Scientist: The target is the bacterial endoribonuclease YbeY, with this sequence: MIYDSRKRDGTFSIANTTKGGIPTLPFFDIKEAVLGKKYSLSLVFIGDKLSRKLNKQYRKKDVRTNILSFPIVKNEGEIFINTKKAREEARQNNTQYKIHLAHLFIHGLIHLKGYTHSSTMEREEAKVFKKFFKDNL

The starting design is an 80-residue minibinder: MKASEIFRELIESIEDPDLRDFVRNYAERFARVARKEGVPEDERVKYALEVARIVREYPEDAKDKILLLFPEAFGKEPYY

A model of the two together, with the target as the first chain:
């Protein structure tokens, strides 16, 4: 009974390198719905400084950004969300920070599923958001 | 010395439980991906030693500096 190929569930970790708190959201349930149980995901909340460094190094743009989603290997990914940029965007859009953060996270997950920017990707994002946040529509 | 032993000793030495949990999670993920990618042990040791150096030399910036190492080792072009 020492082998069972069905028991290779992925891991899910959340890390916060910022001083602010992270809103309570069903991150694990959303990750499972989009990427499945076998996908290992690292979700990291970062500030402007690291966001800018990552963006410059990997996209050659020396500016901060809101989210970067790294495919690592099959069924392995890492998402960096810049909380300061996300808060600013929420204010600019007159939306709750918690809701904007959920949108960013879903966006990153759909990318890691293999979508590129398109109307199809936007529909998939909306479908996932509706599933978890009906009362906020 | 193996990278896993370096990480274990480092994790045991970290007094701040938040940083310790961060490094533990990083080490577990690094080991999993390094195994999938077939990374040679001597290269894994280099990364483990770099993490240890960062924790020793930059305790207040350690998380940010360590976070740069994983995409450097394994990263593909990111989505945005």
């Amino acid at each position: 009974m020492i082998y069972d190929s069905r028991k290779r569930d992925g891991t899910f970790s959340i890390a916060n390198t910022t001083k602010g708190g992270i809103p309570t959201l069903p991150f694990f349930d959303i990750k499972e719905a989009v990427l499945g149980k076998k996908y290992s995901l690292s979700l990291v909340f970062i500030g402007d400084k690291l966001s800018r460094k990552l963006n410059k190094q990997y996209r050659k743009k020396d500016v901060r950004t809101n989210i970067l989603s790294f495919p690592i290997v099959k069924n392995e990914g890492e998402i960096f969300i810049n909380t300061k940029k996300a808060r600013e965007e929420a204010r600019q859009n007159n939306t709750q920070y918690k809701i904007h953060l959920a949108h960013l996270f879903i966006h990153g997950l759909i990318h890691l599923k293999g979508y590129t920017h398109s109307s199809t990707m936007e529909r998939e994002e909306a479908k996932v958001f509706k599933k978890f946040f009906k009362d906020n529509l | 010395m193996k990278a896993s032993e370096i990480f274990r000793e480092l994790i045991e030495s970290i007094e701040d439980p938040d940083l310790r949990d961060f490094v533990r999670n990083y080490a577990e993920r690094f080991a999993r991906v390094a195994r999938k990618e077939g990374v040679p042990e001597d290269e894994r040791v280099k990364y483990a030693l770099e993490v240890a150096r960062i924790v020793r030399e930059y305790p207040e910036d350690a998380k940010d500096k360590i976070l740069l190492l994983f995409p450097e080792a394994f990263g593909k072009e990111p989505y945005y």

How does it sit on the target?

Colleague: The structures and binding outcomes here are all computed, and none is measured. The binder's second helix lies along target strands carrying T11, A15, S42, E76 and E78. Its fourth helix sets nonpolar side chains against the target's L50, L54, Y58, F70, I72 and F80. Its tail runs beside the target's S69 and ends near H107, H111 and H117.

Scientist: Does a mutant with E to W at position 37 and E to D at position 72 improve or worsen binding?

Colleague: It is predicted to worsen it greatly. In the starting design, binder E37 in the second helix rests on target V73, and binder E72 in the fourth hydrogen-bonds through its backbone to target Y58. The mutant cannot be placed on the target with any certainty, so there are no reliable new contacts to compare, and either mutation could be responsible. The starting design remains the running best.

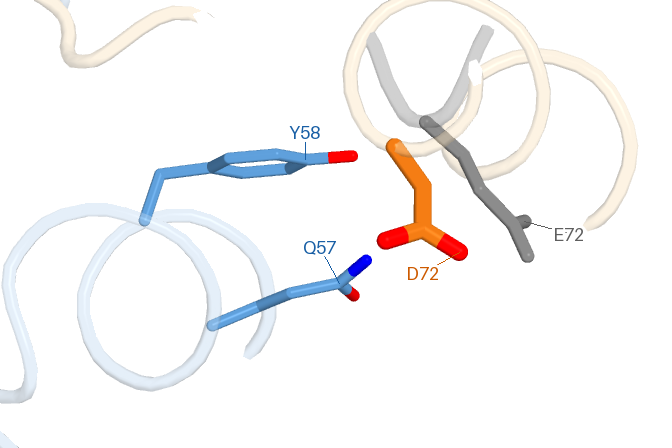
E to D at binder position 72 near target Q57 and Y58, with the old side chain gray, the new one orange and target residues blue. Each close-up shows one of several predicted models, with close polar atoms joined by dashes; the text follows the consensus of the predictions, so the two can differ.

Scientist: Do R to E at position 35 and P to L at position 71 together reduce affinity?

Colleague: No, predicted affinity rises sharply. Binder position 35, in the second helix, has no lasting target contact either way. In the fourth helix, leucine keeps proline's packing on target Y58, F70 and F80 and its backbone hydrogen bond to Y58, and also reaches L54. Binder Y26 picks up target S42 and E78, while binder L67 leaves target L50. Leucine plausibly fills this nonpolar pocket better, though the two mutations cannot be credited separately. Both carry forward in the new running best.

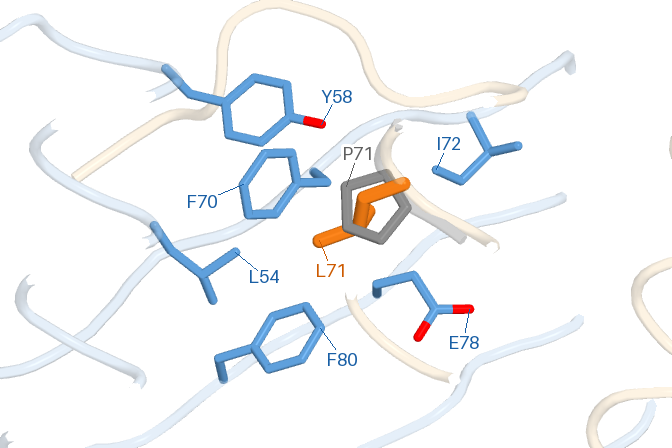
P to L at binder position 71, among target L54, Y58, F70 and F80.

Scientist: If we swap in P to W at position 78, does the binder hold on any differently?

Colleague: Yes, its modelled hold weakens. This proline in the binder's tail nestles against target Y58, R59, L68 and F70. Tryptophan hydrogen-bonds to the Y58 backbone but gives up R59 and L68. The hydrogen bonds from binder E72 to target Y58 and binder K76 to target I72 also disappear, suggesting that the bulky ring unsettles the tail. The mutation is dropped.

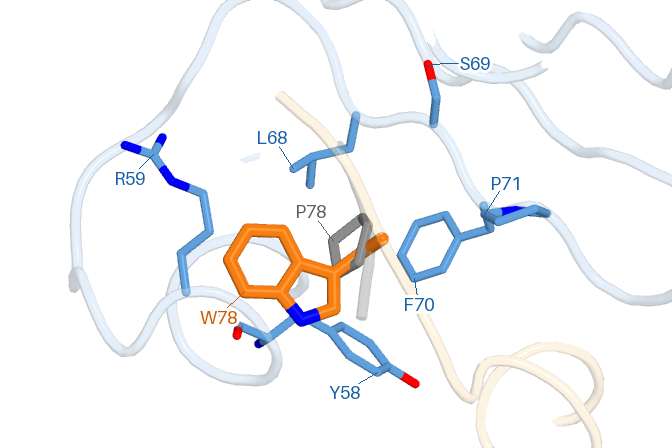
P to W at binder position 78, beside target Y58, R59, L68 and F70.

Scientist: Is binding better or worse with L to F at position 71?

Colleague: Much worse, by prediction. Phenylalanine gains target I72 and E78 but loses L54. Nearby, binder D64, F70 and E72 lose contacts with target L50, E78 and Y58, respectively. The rigid ring may fit the pocket only by shifting the fourth helix. Leucine stays.

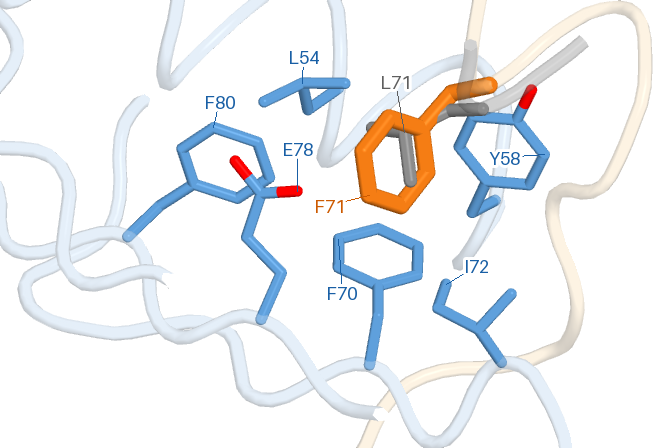
L to F at binder position 71, with target L54, Y58, I72 and E78.

Scientist: Does G to W at position 75 lower affinity?

Colleague: Yes, computed affinity falls steeply. The glycine, just past the binder's fourth helix, only grazes target I72. Tryptophan lies against target Y58, but binder L71 loses its backbone hydrogen bond to that residue, and binder F70 leaves target E78. The loop may need glycine's small size or backbone freedom, so the running best keeps it.

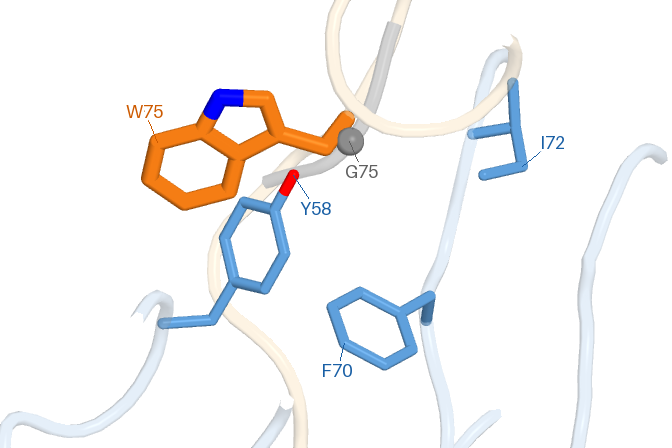
G to W at binder position 75, near target Y58, F70 and I72.

Scientist: Would F to M at position 70 change the binder's grip?

Colleague: Yes, it is expected to loosen considerably. Binder F70, in the fourth helix, covers target I72 and E78, whereas methionine merely brushes E78. Binder Y26 also loses target S42 and E78. The broad ring probably both buries target surface and supports the neighboring helix. Phenylalanine stays.

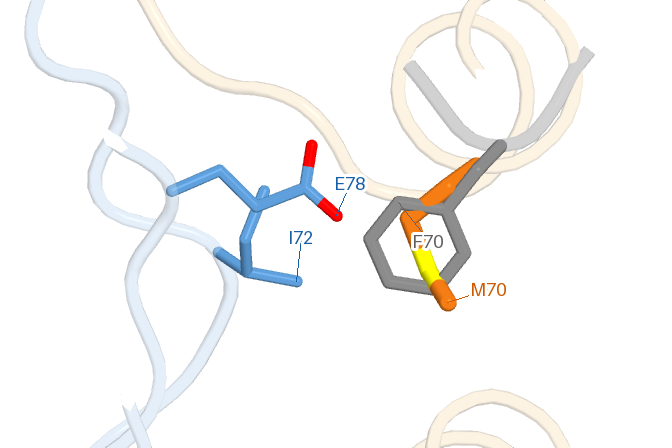
F to M at binder position 70, facing target I72 and E78.

Scientist: Does R to Y at position 32 help or hurt?

Colleague: It is predicted to hurt. From the binder's second helix, arginine hydrogen-bonds to target T11 and forms a salt bridge with target E76. Uncharged tyrosine hardly meets E76, and binder K36 loses its own salt bridge there. This acidic spot appears to want a positive partner, and arginine is kept.

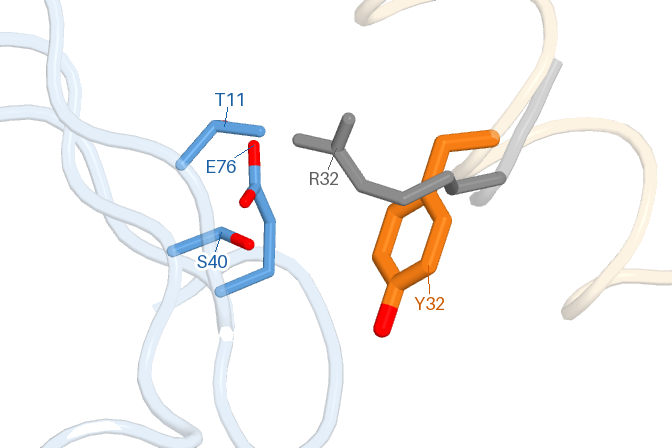
R to Y at binder position 32, near target T11, S40 and E76.

Scientist: Does affinity drop with F to H at position 22 plus K to L at position 36?

Colleague: Yes, a long way in the prediction. Both lie in the binder's second helix. F22 rests on target A15, while the more polar histidine finds no stable contact. K36 bonds to the target's K74 backbone and pairs with E76, while leucine can do neither and just skims V73. Either loss could matter, and neither mutation is kept.

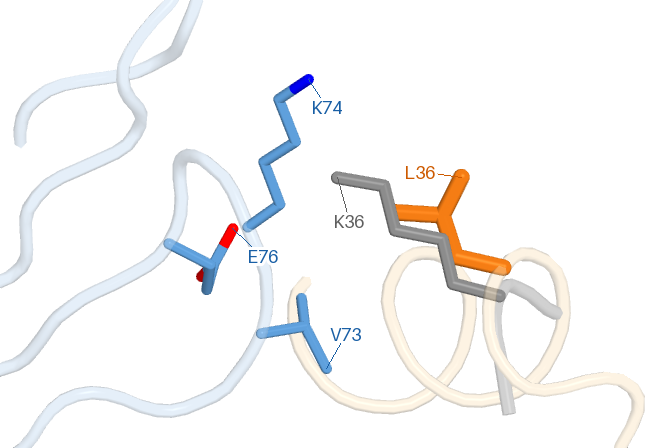
K to L at binder position 36, near target V73, K74 and E76.

Scientist: With F to V at position 70, does the binder hold on differently?

Colleague: Yes, the computed hold is far weaker. Valine scarcely reaches target I72 and misses E78, and binder Y26 again loses target S42 and E78. Taken with methionine, this suggests that being nonpolar is insufficient here without the ring's size and shape. The running best is unchanged.

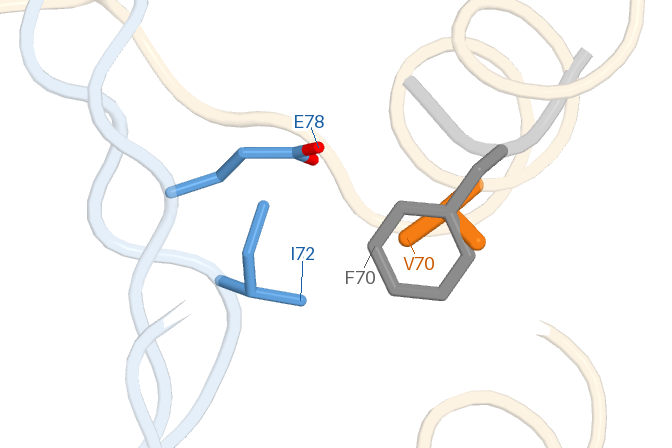
F to V at binder position 70, facing target I72 and E78.

Scientist: Does L to D at position 68 improve or worsen binding?

Colleague: Predicted binding is much worse. Binder L68, in the fourth helix, packs against target L50 and K53. Aspartate makes a salt bridge with K53 but abandons L50, and binder F70 slips off target E78. An exposed charge pair probably cannot repay the lost nonpolar burial, so leucine remains.

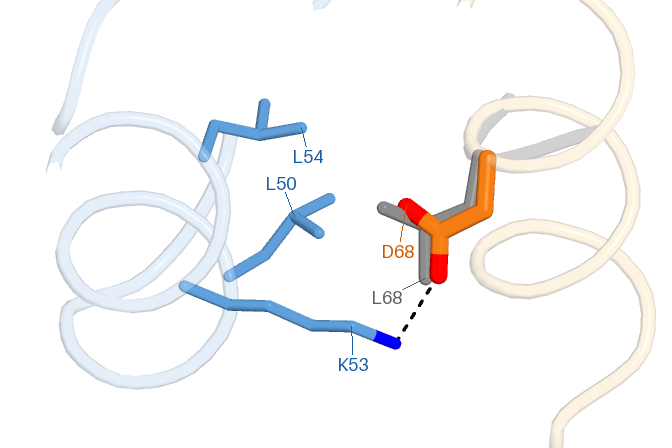
L to D at binder position 68, beside target L50, K53 and L54.

Scientist: Do L to M at position 71 and G to T at position 75 reduce affinity?

Colleague: Yes, modelled affinity declines heavily. Methionine keeps leucine's partners and adds target I72 and E78, while threonine settles on target Y58 and F70. However, binder F70 leaves target E78, and binder K76 loses its bond to the target's I72 backbone. Crowding is possible, but the blame cannot be divided. Both mutations are discarded.

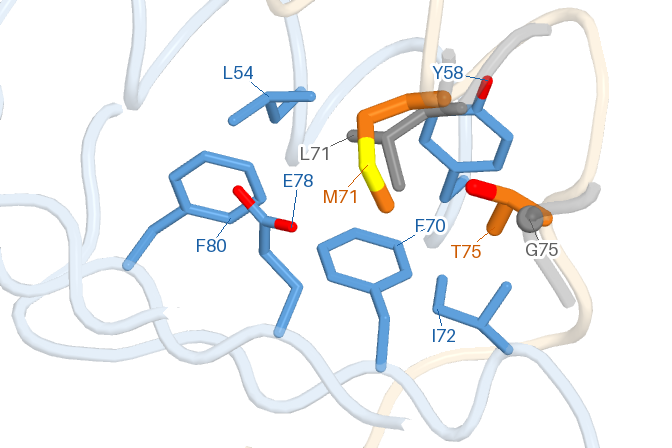
L to M at binder position 71 and G to T at position 75, with target Y58, F70, I72 and E78.

Scientist: If we swap in Y to W at position 79, does the grip change?

Colleague: Yes, it is expected to weaken. Binder Y79, in the tail, pairs backbone to backbone with target S69 and lies against target P71 and H111. Tryptophan keeps S69 and H111, bonds to the H111 backbone and reaches Y115 and T116, but leaves P71. The new contacts apparently don't make up for that, and tyrosine stays.

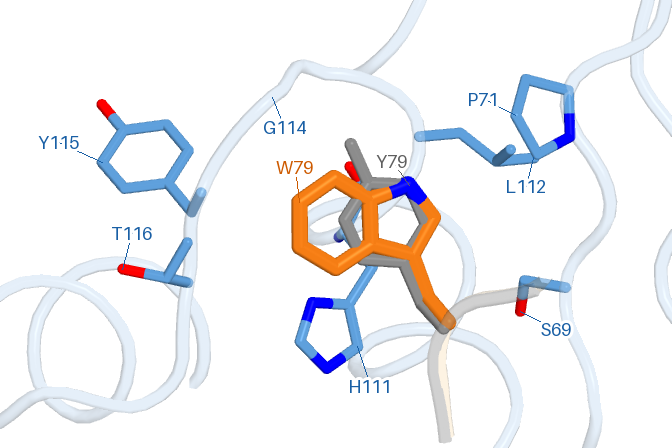
Y to W at binder position 79, with target S69, P71, H111, Y115 and T116.

Scientist: Is P to Y at position 78 better or worse for binding?

Colleague: Far worse, as computed. Tyrosine retains target Y58, R59 and F70 and bonds to the Y58 backbone, but loses L68. As with tryptophan, binder E72 and K76 lose their hydrogen bonds to the target. Proline's compact, constrained ring likely sets the tail's path, and it is retained.

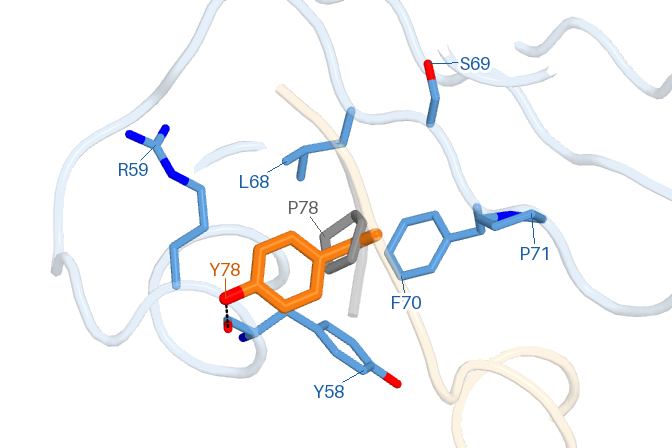
P to Y at binder position 78, beside target Y58, R59, L68 and F70.

Scientist: Do K to Y at position 76 and P to E at position 78 cost affinity?

Colleague: Yes, the predicted cost is large. In the binder's tail, Y76 lacks lysine's bond to the target's I72 backbone and makes only glancing contacts. Binder E78 pairs with the target's S69 backbone and touches P71, leaving proline's niche at target Y58, R59, L68 and F70. The tail seems to shift, though either mutation could cause that. Neither carries forward.

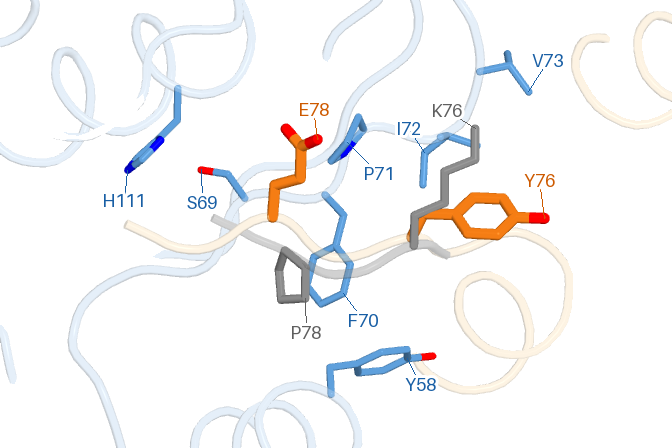
K to Y at binder position 76 and P to E at position 78, with target Y58, S69, F70, P71 and I72.

Scientist: Does the binder hold differently with E to V at position 37 and L to G at position 67?

Colleague: Yes, far less well in the prediction. Binder V37 hardly touches target V73, where glutamate rested. Binder L67, in the fourth helix, packs on target V44 and F80, while glycine has no side chain to offer and can destabilize a helix. Binder Y26 also loses target S42 and E78. An unfilled gap is a plausible cause, but position 37 may contribute. Both mutations are dropped.

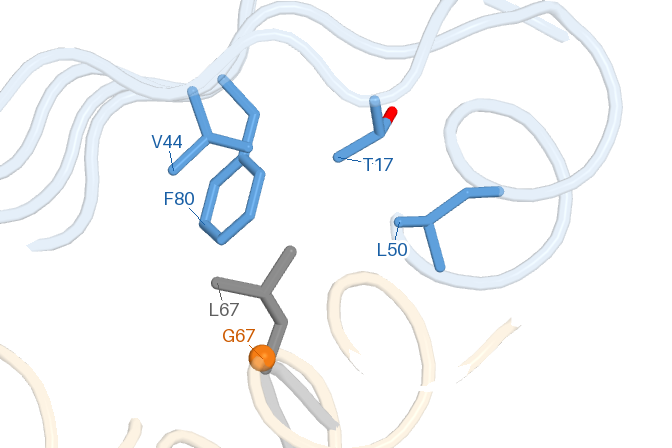
L to G at binder position 67, near target V44, L50 and F80.

Scientist: Does Y to T at position 79 strengthen or weaken binding?

Colleague: It is expected to weaken it. Threonine preserves the backbone pairing with target S69 and the contact with H111, but misses P71. The larger tryptophan also loses target P71, so tyrosine's advantage may lie in spanning both P71 and H111. The running best stands.

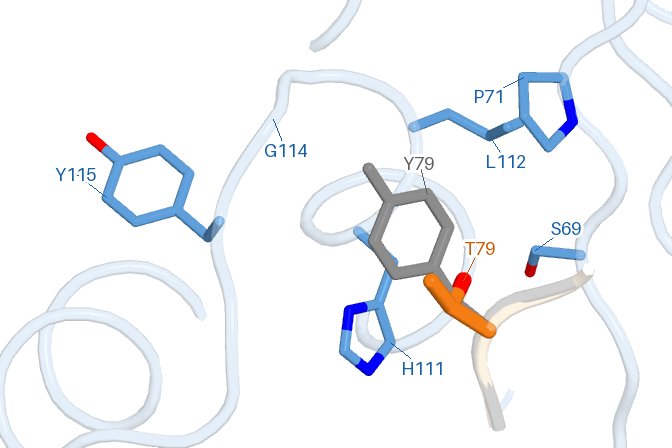
Y to T at binder position 79, with target S69, P71 and H111.

Scientist: Does E to D at position 35 reduce affinity?

Colleague: No, predicted affinity is about level. Neither side chain at this binder position engages the target consistently, and the negative charge is preserved, so little change makes sense. Glutamate stays.

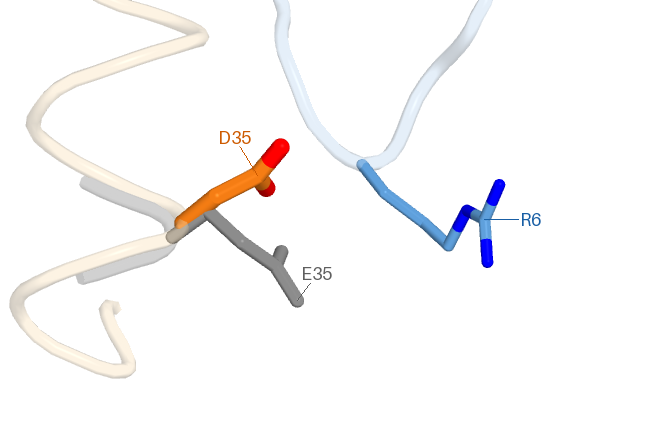
E to D at binder position 35, with target R6.

Scientist: If we swap in L to V at position 67, does the hold change?

Colleague: Yes, the modelled hold improves. Valine keeps target F80 and exchanges V44 for L50. Binder Y26 now packs on target V44, though it loses its bond to S42. Binder R29 gains packing on target E78, while binder L68 leaves target K53. A shorter side chain that is still nonpolar may let both helices settle more comfortably. This mutant becomes the running best.

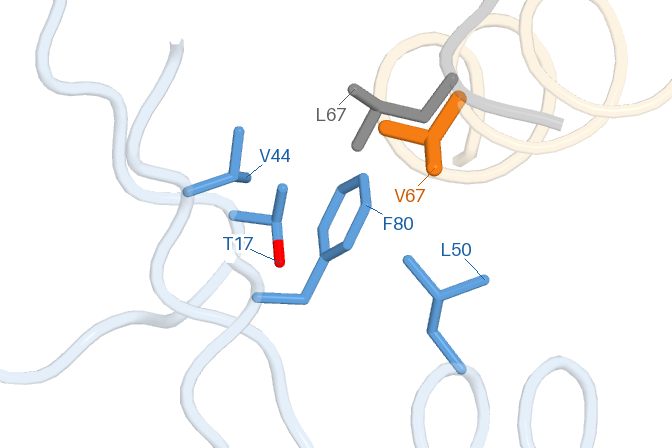
L to V at binder position 67, near target V44, L50 and F80.

Scientist: Does R to M at position 29 improve or worsen binding?

Colleague: It is predicted to improve it. This arginine in the binder's second helix forms salt bridges with target E76 and E78, bonds to the target's S40 and G77 backbones, and packs on S42 and E78. Methionine simply packs on S42, E76 and E78. Binder K36 also loses its salt bridge to target E76, and binder F74 leaves target I72. The contacts alone don't explain the gain, though methionine may be cheaper to bury than a charged group. It joins the running best.

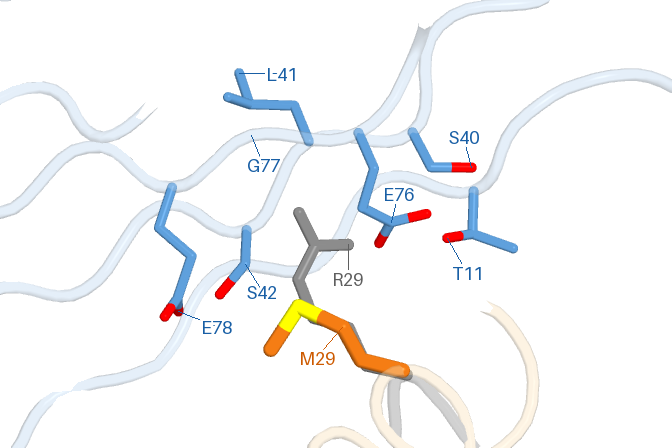
R to M at binder position 29, with target S40, S42, E76, G77 and E78.

Scientist: Which design is best overall?

Colleague: That one, combining R to M at position 29, R to E at position 35, L to V at position 67 and P to L at position 71. It is predicted to bind far better than the start, with a confidently modelled interface. Its sequence is: MKASEIFRELIESIEDPDLRDFVRNYAEMFARVAEKEGVPEDERVKYALEVARIVREYPEDAKDKIVLLFLEAFGKEPYY

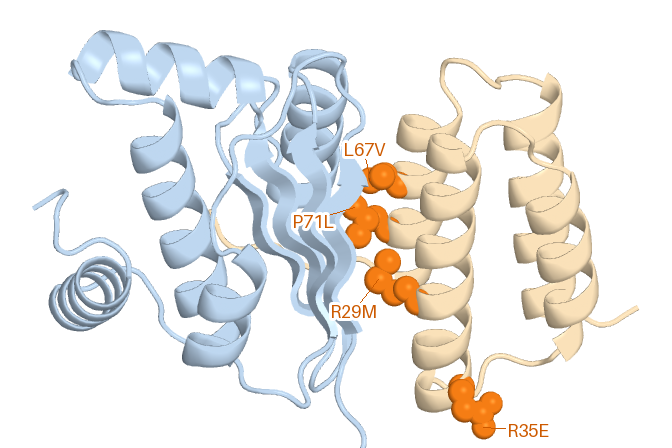
The final complex, with the target pale blue, the binder pale orange and side chains that differ from the start as orange spheres.

Scientist: So what does this target want from a binder?

Colleague: The predictions favor closely fitted nonpolar side chains on the binder's fourth helix: valine at 67 against target L50 and F80, leucine at 68 against L50 and K53, phenylalanine at 70 over I72 and E78, and leucine at 71 among L54, Y58, F70 and F80. On the binder's second helix, they favor methionine at 29 across target S42, E76 and E78, with positive arginine at 32 to meet T11 and E76. In the binder's tail, they favor glycine at 75, compact proline at 78, and tyrosine at 79 spanning target P71 and H111.

They argue against large rings at binder positions 71, 75 and 78, giving up the ring at 70, and trading nonpolar packing for a negative charge at 68. An added contact or salt bridge is no guarantee of better predicted binding, especially when neighboring residues lose their own hold.